# Side-chain swaps in a minibinder against an FMN reductase-like protein

The target is an NADPH-dependent FMN reductase-like domain-containing protein from Alcaligenaceae.

Target sequence: MNNAPLLLIVWHSRTGAAQAMAQAAADGARDVATWAANEQAAEPAQPGTKPGSSAATGAAGDNVLRVSLMQADDVRIDDLLESDAYLFCAPENLGSLSGAMKEFFDRCYYGALDADGGSLIGGRPYGLMISAGSDGSGAARQAERICTGWRLRQAAAPLIARNGAQTPSQILAPKIVAPAILQDCKDLGGLLAGLLLMGS

Starting binder sequence: DDDDDDDDDDDDDDDDSRKELRLQIIEEIIKMKDNIKTEIKSIKKKLKEAGSGEMRKALKKIIKKLKVMIKFLEYLLKRILKRLAKQ

In silico complex, binder last:
């Protein structure tokens, strides 16, 4: 049984922006796991120990930290309960979270509460990534309120990626996320991975 | 002589929310690093008082693991600080 801590990245995307952001955060978290696994493999060998394996791959990183990247529609309450930290990544549509992401929250919210009204996932860290045309703050506030209801600990300010789309055709077009924004997503994923490795 | 490894910068960094994110990530990393340093200091004190060789070996192993975590946090911090140093 793999007992390594688990980061769950829940995402929804219409035009590719949130998908790319979620993947970048997963990449950042997995890079941290690989780095940590390599540091463990470099520990001094005890006498009689078999020669060490080569440098750890992504699979060896899974022994240190697991990362699960799931679309919002696929996530069930058990996925939340088994995870130790979260990233939620979705577009703002019409001033709110996209419908699929809000449906995920609606579907899972009460399952994470215990009989006394406390949270079964309380205290676990989370981060938030929003793609938007010009704003994103409405979706971010909505997600923050829900996560506060779950008593999650916000690890950092919401990452809001604004692409400037204004016309319907721009809004509906596939999006490419700027490399600097993807690097911020990667760093946020790395932060959450670091928090899990530290047991905070 | 360079191309695009630095600010090409038609307003690449205009979003206060992303600056706030980077600063908060840095702040969290610094807090984690300080907490680890405090824990190492505590364990070194226990190491001086340990009576058995097995206890000393266990405490040294914990110190080594914590130092690895400091290296990791310094790697993350360096990466993020480099981007902020571009202003």

Binding has not been measured; every structure and outcome here is a computed prediction.

## 1. p.Met69Asn

Binder Met69, in helix 2, rests against target Leu197 and Met198. With asparagine there, the design is predicted to bind worse than the start, which remains the working design. Asn69 reaches only Met198, and the binder shifts so that its Leu73 meets that methionine while its Ile36 lets go. A short polar group probably covers this greasy patch less well.

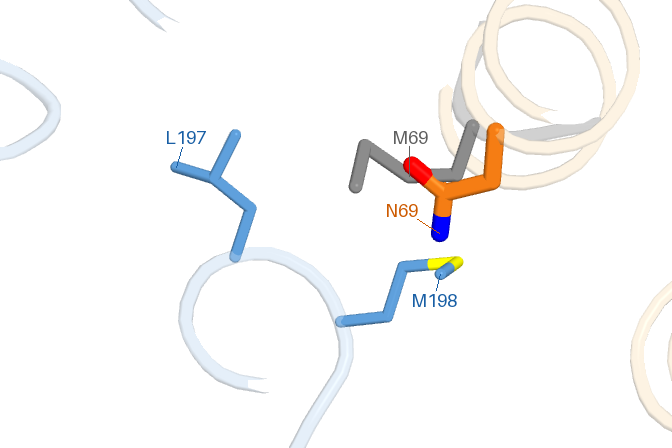
The swap p.Met69Asn is shown beside target Leu197 and Met198, with the old side chain gray, the new one orange and target residues blue. Only one of the repeated predictions is pictured each time, with dashes for its possible hydrogen bonds; the text follows the consensus of the predictions, so the two can differ.

## 2. p.Ser17Ala

Binder Ser17, in helix 1, grazes target Ile160 and Arg162. Predicted affinity decreases, so serine stays. No reliable binding arrangement emerges. The hydroxyl may matter near the arginine, but such faint contacts do not explain the result.

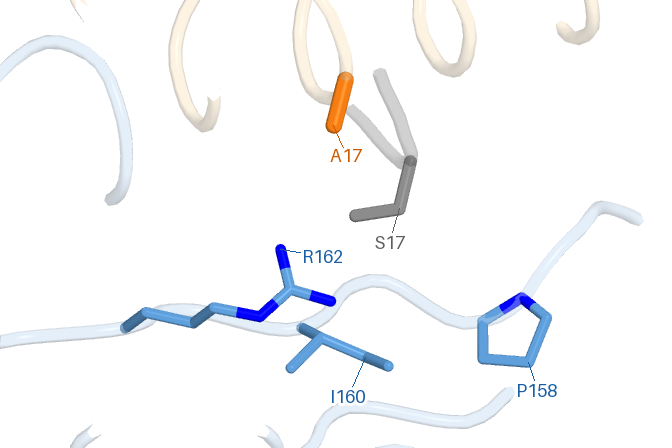
Target Pro158, Ile160 and Arg162 surround p.Ser17Ala.

## 3. p.Met32Val

Binder Met32 extends from helix 1 to target Leu195 and Met198. The swap is predicted to be deleterious and is dropped. The binder's placement becomes uncertain. Valine is hydrophobic too, but may be too short to reach this patch.

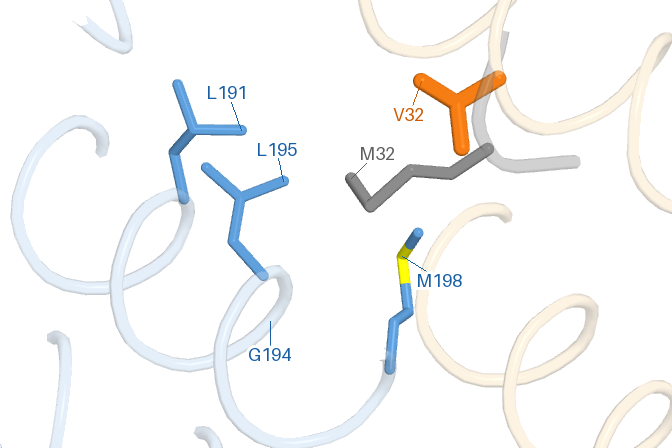
The view shows p.Met32Val with target Leu191, Leu195 and Met198.

## 4. p.Arg79Met

Binder Arg79, in helix 2, forms a salt bridge with target Asp187. The modelled interaction gets weaker, and arginine is retained. Met79 finds no lasting partner, and binder Arg83 also loses its bridge to target Asp184. An uncharged chain likely suits this acidic stretch poorly.

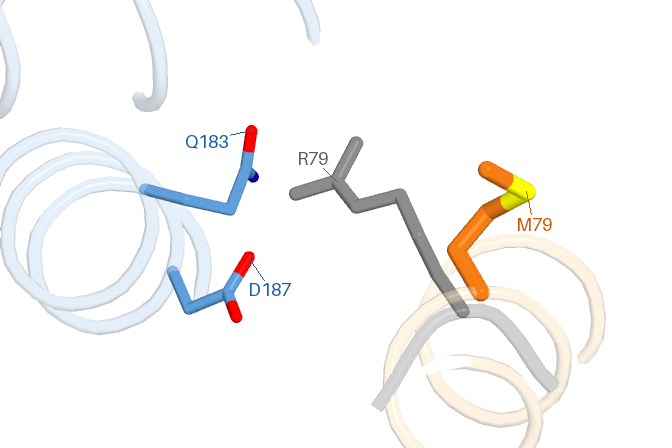
Target Gln183 and Asp187 appear beside p.Arg79Met.

## 5. p.Ser17Phe, p.Leu21Phe and p.Ile80Tyr

Binder Ser17 lies at the edge of target Ile160 and Arg162, binder Leu21 contacts target Ala156 and Leu159, and binder Ile80 leans on target Asp187. Together the swaps are predicted to destabilize the complex, and none is kept. There is no trustworthy pose to inspect. The aromatic rings may crowd the interface, though no single one can be blamed.

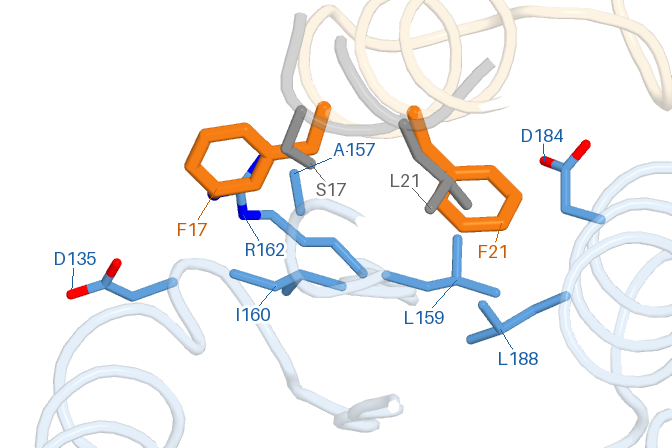
The swaps p.Ser17Phe and p.Leu21Phe are drawn with target Ala157, Leu159, Ile160 and Arg162.

## 6. p.Lys64Gly

Binder Lys64, in helix 2, lies against target Glu43, a loop residue. The swap is predicted to be neutral, so the working design is unchanged. Gly64 has no stable contact, and binder Lys71 slips off target Trp35. The lysine at 64 apparently contributes little.

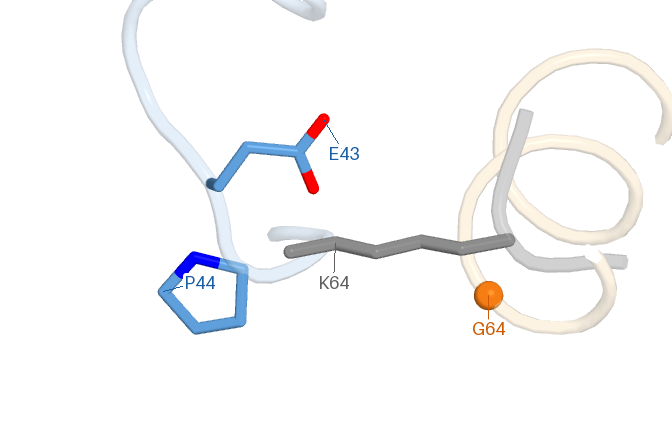
Target Glu43 and Pro44 accompany p.Lys64Gly.

## 7. p.Arg18Tyr, p.Glu28Val and p.Arg79Asn

Binder Arg18, in helix 1, touches target Ile181 and pairs with Asp184. Binder Glu28 only brushes target Arg153, Ala155, Leu191 and Leu195, while binder Arg79 bridges to target Asp187. This design is predicted to bind worse and is set aside. Its docking is uncertain. Removing both arginines from the target's aspartates is a plausible cause, but the swaps are not separated.

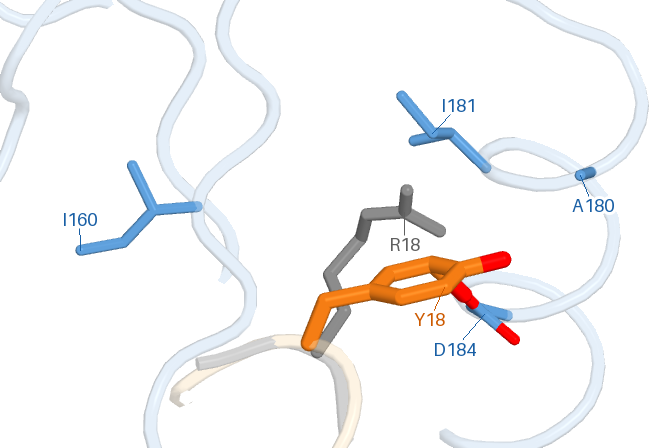
The close-up places p.Arg18Tyr near target Ile181 and Asp184.

## 8. p.Glu28Ile, p.Phe72Met and p.Ile80Val

Binder Glu28 sits loosely near target Leu191 and its neighbors. In helix 2, binder Phe72 contacts target Val32, Trp35 and Gly194, and binder Ile80 contacts target Asp187. Predicted affinity increases greatly, and this becomes the working design.

Ile28 settles on target Leu191, Met72 adds Leu197 and Met198 to the phenylalanine's partners, and Val80 stays on Asp187. As the pose shifts, binder Leu73 gains target Met198 and binder Tyr75 gains target Val32. Binder Gln24, Ile25 and Val68 lose packing against target Ala157, Leu191 and Glu39, respectively. Removing a charge beside leucines and fitting a flexible chain between target helices could both help; the credit belongs to the set.

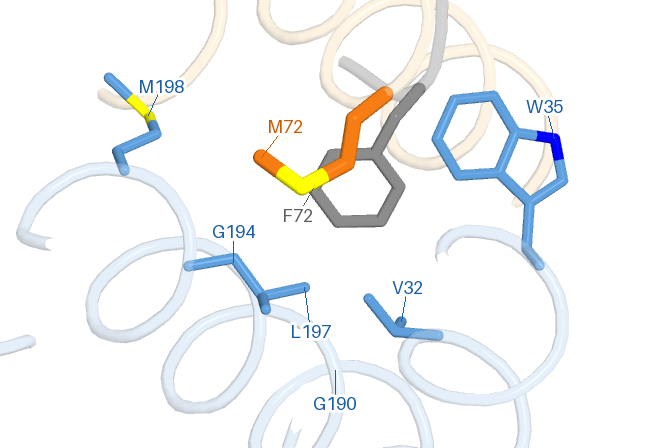
Target Val32, Trp35, Gly194, Leu197 and Met198 frame p.Phe72Met.

## 9. p.Met69Asn, p.Lys71Arg and p.Leu76Ile

All lie in helix 2. Binder Met69 now touches only target Met198, binder Lys71 lies on target Trp35 and pairs with Glu39, and binder Leu76 covers target Gly190. The combination is predicted to stabilize the complex and becomes the working design.

Arg71 keeps its partners and adds a salt bridge to target Glu43, Ile76 turns to target Val32, and Asn69 holds Met198, which binder Ile36 releases. Arginine's broad charged tip may suit the glutamates. Asn69 was unfavorable alone in design 1, so it may be a passenger, or cost less now that binder Met72 covers target Leu197.

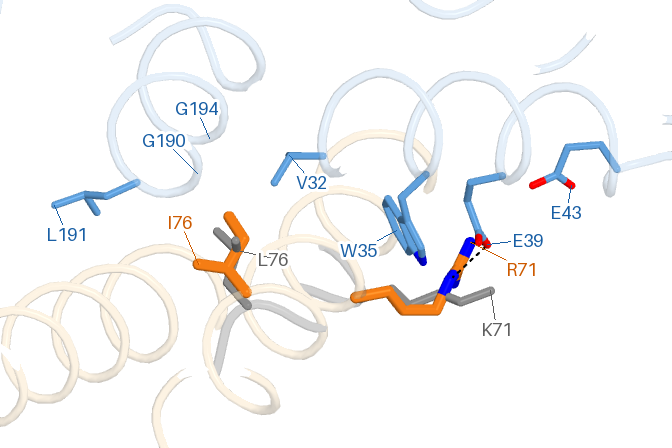
The swaps p.Lys71Arg and p.Leu76Ile appear with target Val32, Trp35, Glu39, Glu43 and Gly190.

## 10. p.Leu21Val, p.Gln24Phe and p.Arg71Trp

Binder Leu21 contacts target Ala157 and Leu159. Binder Gln24 touches target Ala156 and hydrogen-bonds to the backbone of Ala157, while binder Arg71 engages target Trp35, Glu39 and Glu43. The modelled interaction gets much weaker, and the swaps are discarded. No dependable pose is found. Valine has less reach, phenylalanine cannot make the hydrogen bond, and tryptophan cannot form salt bridges; any of these could contribute.

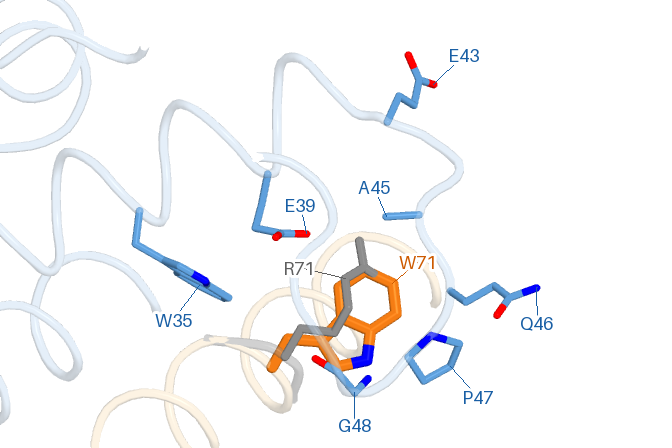
The view shows p.Arg71Trp beside target Trp35, Glu39 and Glu43.

## 11. p.Arg71Phe

This time binder Arg71, with its contacts to target Trp35, Glu39 and Glu43, changes alone. The swap is predicted to be deleterious, so arginine stays. Phe71 still lies on Trp35, but the salt bridges are gone. This suggests that the position needs positive charge as well as packing.

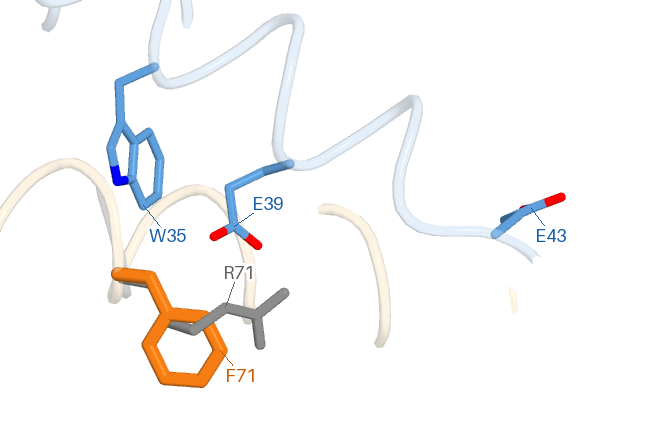
Target Trp35, Glu39 and Glu43 are drawn around p.Arg71Phe.

## 12. p.Arg83Asn

Binder Arg83, near the end of helix 2, now touches target Ala180 and Gln183 without its original salt bridges. With asparagine, the binder is predicted to bind better, making this the working design. Asn83 keeps Gln183 and hydrogen-bonds to target Asp184 and Asp187, while binder Ile25 regains target Leu191. A short, well-placed donor seems to serve better than a long, unpaired charge.

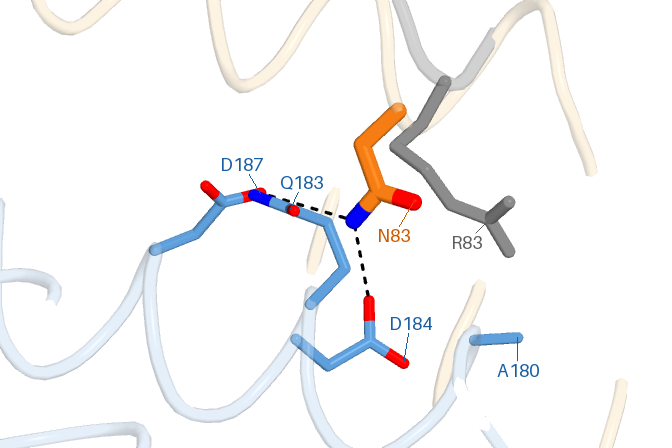
The swap p.Arg83Asn is shown with target Ala180, Gln183, Asp184 and Asp187.

## 13. p.Asp3Ile, p.Asp9Leu and p.Met32Trp

Binder Asp3 and Asp9, in the N-terminal loop, have no persistent target contact; binder Met32 rests on target Leu195 and Met198. Predicted affinity is about the same, and the working design stands. The loop positions remain free. Trp32 keeps methionine's partners and adds target Leu191, which binder Ile28 and Ile29 also gain. Taken with design 3, this suggests that position 32 needs reach, while extra bulk brings no evident benefit.

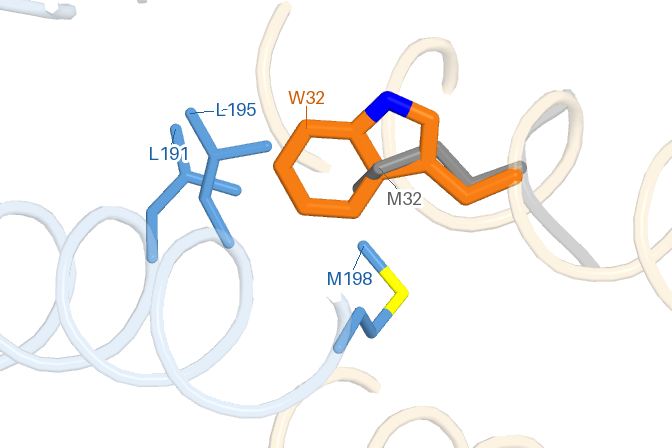
Target Leu191, Leu195 and Met198 border p.Met32Trp.

## 14. p.Asp14Thr

Binder Asp14, early in helix 1, lies against target Arg162 and forms a salt bridge with it. The modelled interaction is essentially unchanged, and the swap is not adopted. Thr14 keeps the packing without the bridge, and binder Arg18 adds packing against target Asp184. The bridge may be worth little, as is common where water competes for the charges.

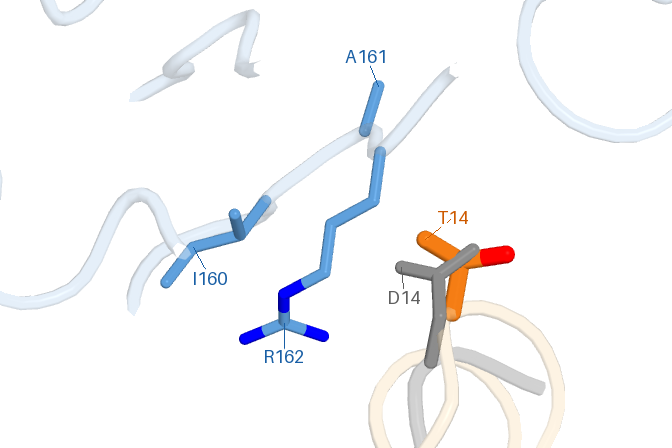
The close-up shows p.Asp14Thr by target Ile160, Ala161 and Arg162.

## 15. p.Asp7Thr, p.Arg79Val and p.Asn83Leu

Binder Asp7 is free of the target. Binder Arg79 now pairs with target Asp31, and binder Asn83 touches target Gln183 and hydrogen-bonds to Asp184 and Asp187. The set is predicted to destabilize the complex severely and is dropped. The binder docks differently, with Val79 on target Asp187 and Leu191, Leu83 on target Leu159 and Leu188, and Thr7 still unengaged. The lost polar contacts probably helped hold helix 2 in register.

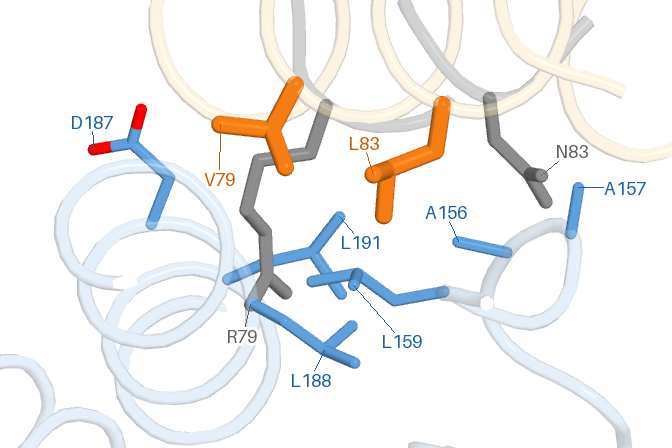
With the old binder laid onto the new pose, p.Arg79Val and p.Asn83Leu appear near target Leu159, Asp187, Leu188 and Leu191.

## 16. p.Asp14Ala

Binder Asp14, which contacts and pairs with target Arg162, now becomes alanine. The predicted effect is neutral, leaving the working design as it is. Ala14 still touches Arg162, although both the bridge and the hydrogen bond from binder Ser17 to that arginine disappear. As in design 14, the charge looks dispensable.

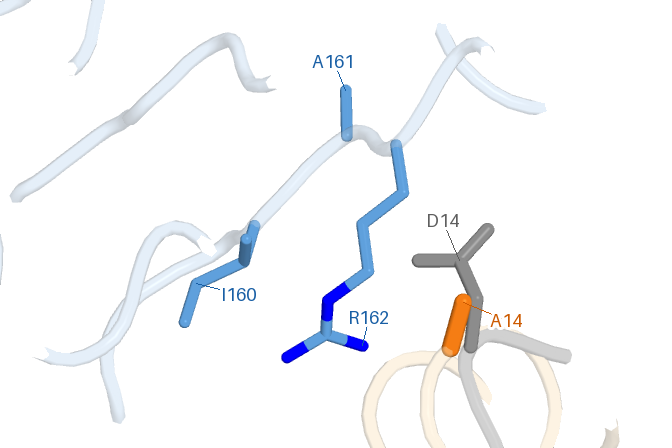
Target Ile160, Ala161 and Arg162 are shown with p.Asp14Ala.

## 17. p.Asp3Glu, p.Asp8Glu and p.Tyr75Trp

Binder Asp3 and Asp8 make no lasting target contact, while binder Tyr75, in helix 2, lies on target Val32 and Trp35. Predicted affinity hardly moves, so the swaps are not carried forward. The glutamates stay unengaged, and Trp75 adds target Asp31 to tyrosine's partners. Either ring appears to cover this surface adequately.

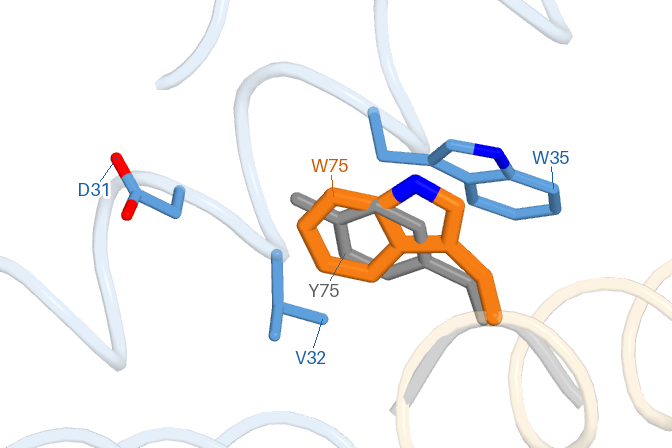
The view places p.Tyr75Trp beside target Asp31, Val32 and Trp35.

## 18. p.Asp3Ile, p.Arg18Glu and p.Ile29Arg

Binder Asp3 has no regular partner, binder Arg18 contacts target Ile181 and pairs with Asp184, and binder Ile29 skims target Leu191. The design is predicted to bind far worse and is discarded. Its position on the target is unresolved. Glu18 would likely repel Asp184, and Arg29 would bring charge to a greasy surface, but their effects cannot be separated. Ile3, tolerated in design 13, is a less likely cause.

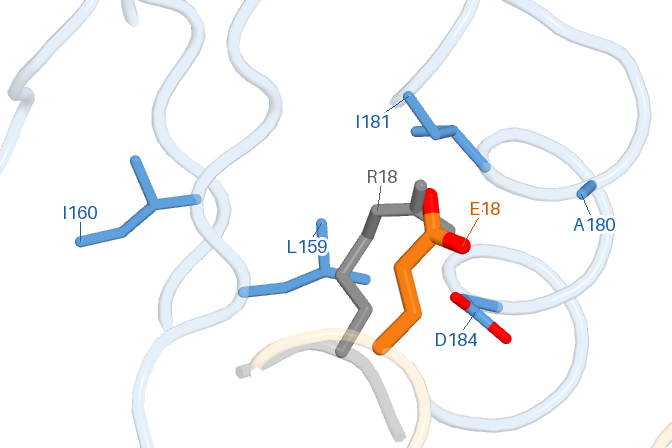
Target Ala180, Ile181 and Asp184 are drawn near p.Arg18Glu.

## What the predictions favor

Design 12 is the best overall, with a confidently modelled interface, and is predicted to bind far better than the start. It carries p.Glu28Ile, p.Met69Asn, p.Lys71Arg, p.Phe72Met, p.Leu76Ile, p.Ile80Val and p.Arg83Asn.

Final binder sequence: DDDDDDDDDDDDDDDDSRKELRLQIIEIIIKMKDNIKTEIKSIKKKLKEAGSGEMRKALKKIIKKLKVNIRMLEYILKRVLKNLAKQ

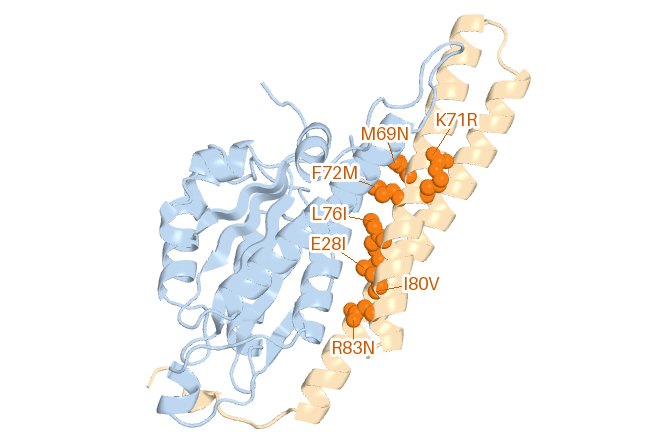
The final complex shows the target in pale blue, the binder in pale orange and side chains that differ from the start as orange spheres.

The predictions favor hydrophobic coverage of the target surface formed by Val32, Trp35, Leu191, Leu195, Leu197 and Met198. Binder position 32 needs a long nonpolar chain, and 75 accepts tyrosine or tryptophan. Ile28, Met72, Ile76 and Val80 fit the binder well, though each arrives with other swaps.

Around that core, the models favor polar partners for the target's acids: binder Arg71 by target Glu39, Arg79 by Asp31, Asn83 by Asp184 and Asp187, and probably Arg18 by Asp184. Along the target stretch from Ala156 to Arg162, binder Ser17 is best retained, as are, less certainly, Leu21 and Gln24.

The binder's N-terminal loop and positions 14 and 64 appear tolerant. The changes to avoid are shortening position 32, removing the charge at 71 or 79, and, on evidence from combined swaps, putting an acid at 18, a greasy residue at 83 or several bulky rings along the target's strand and acidic helix.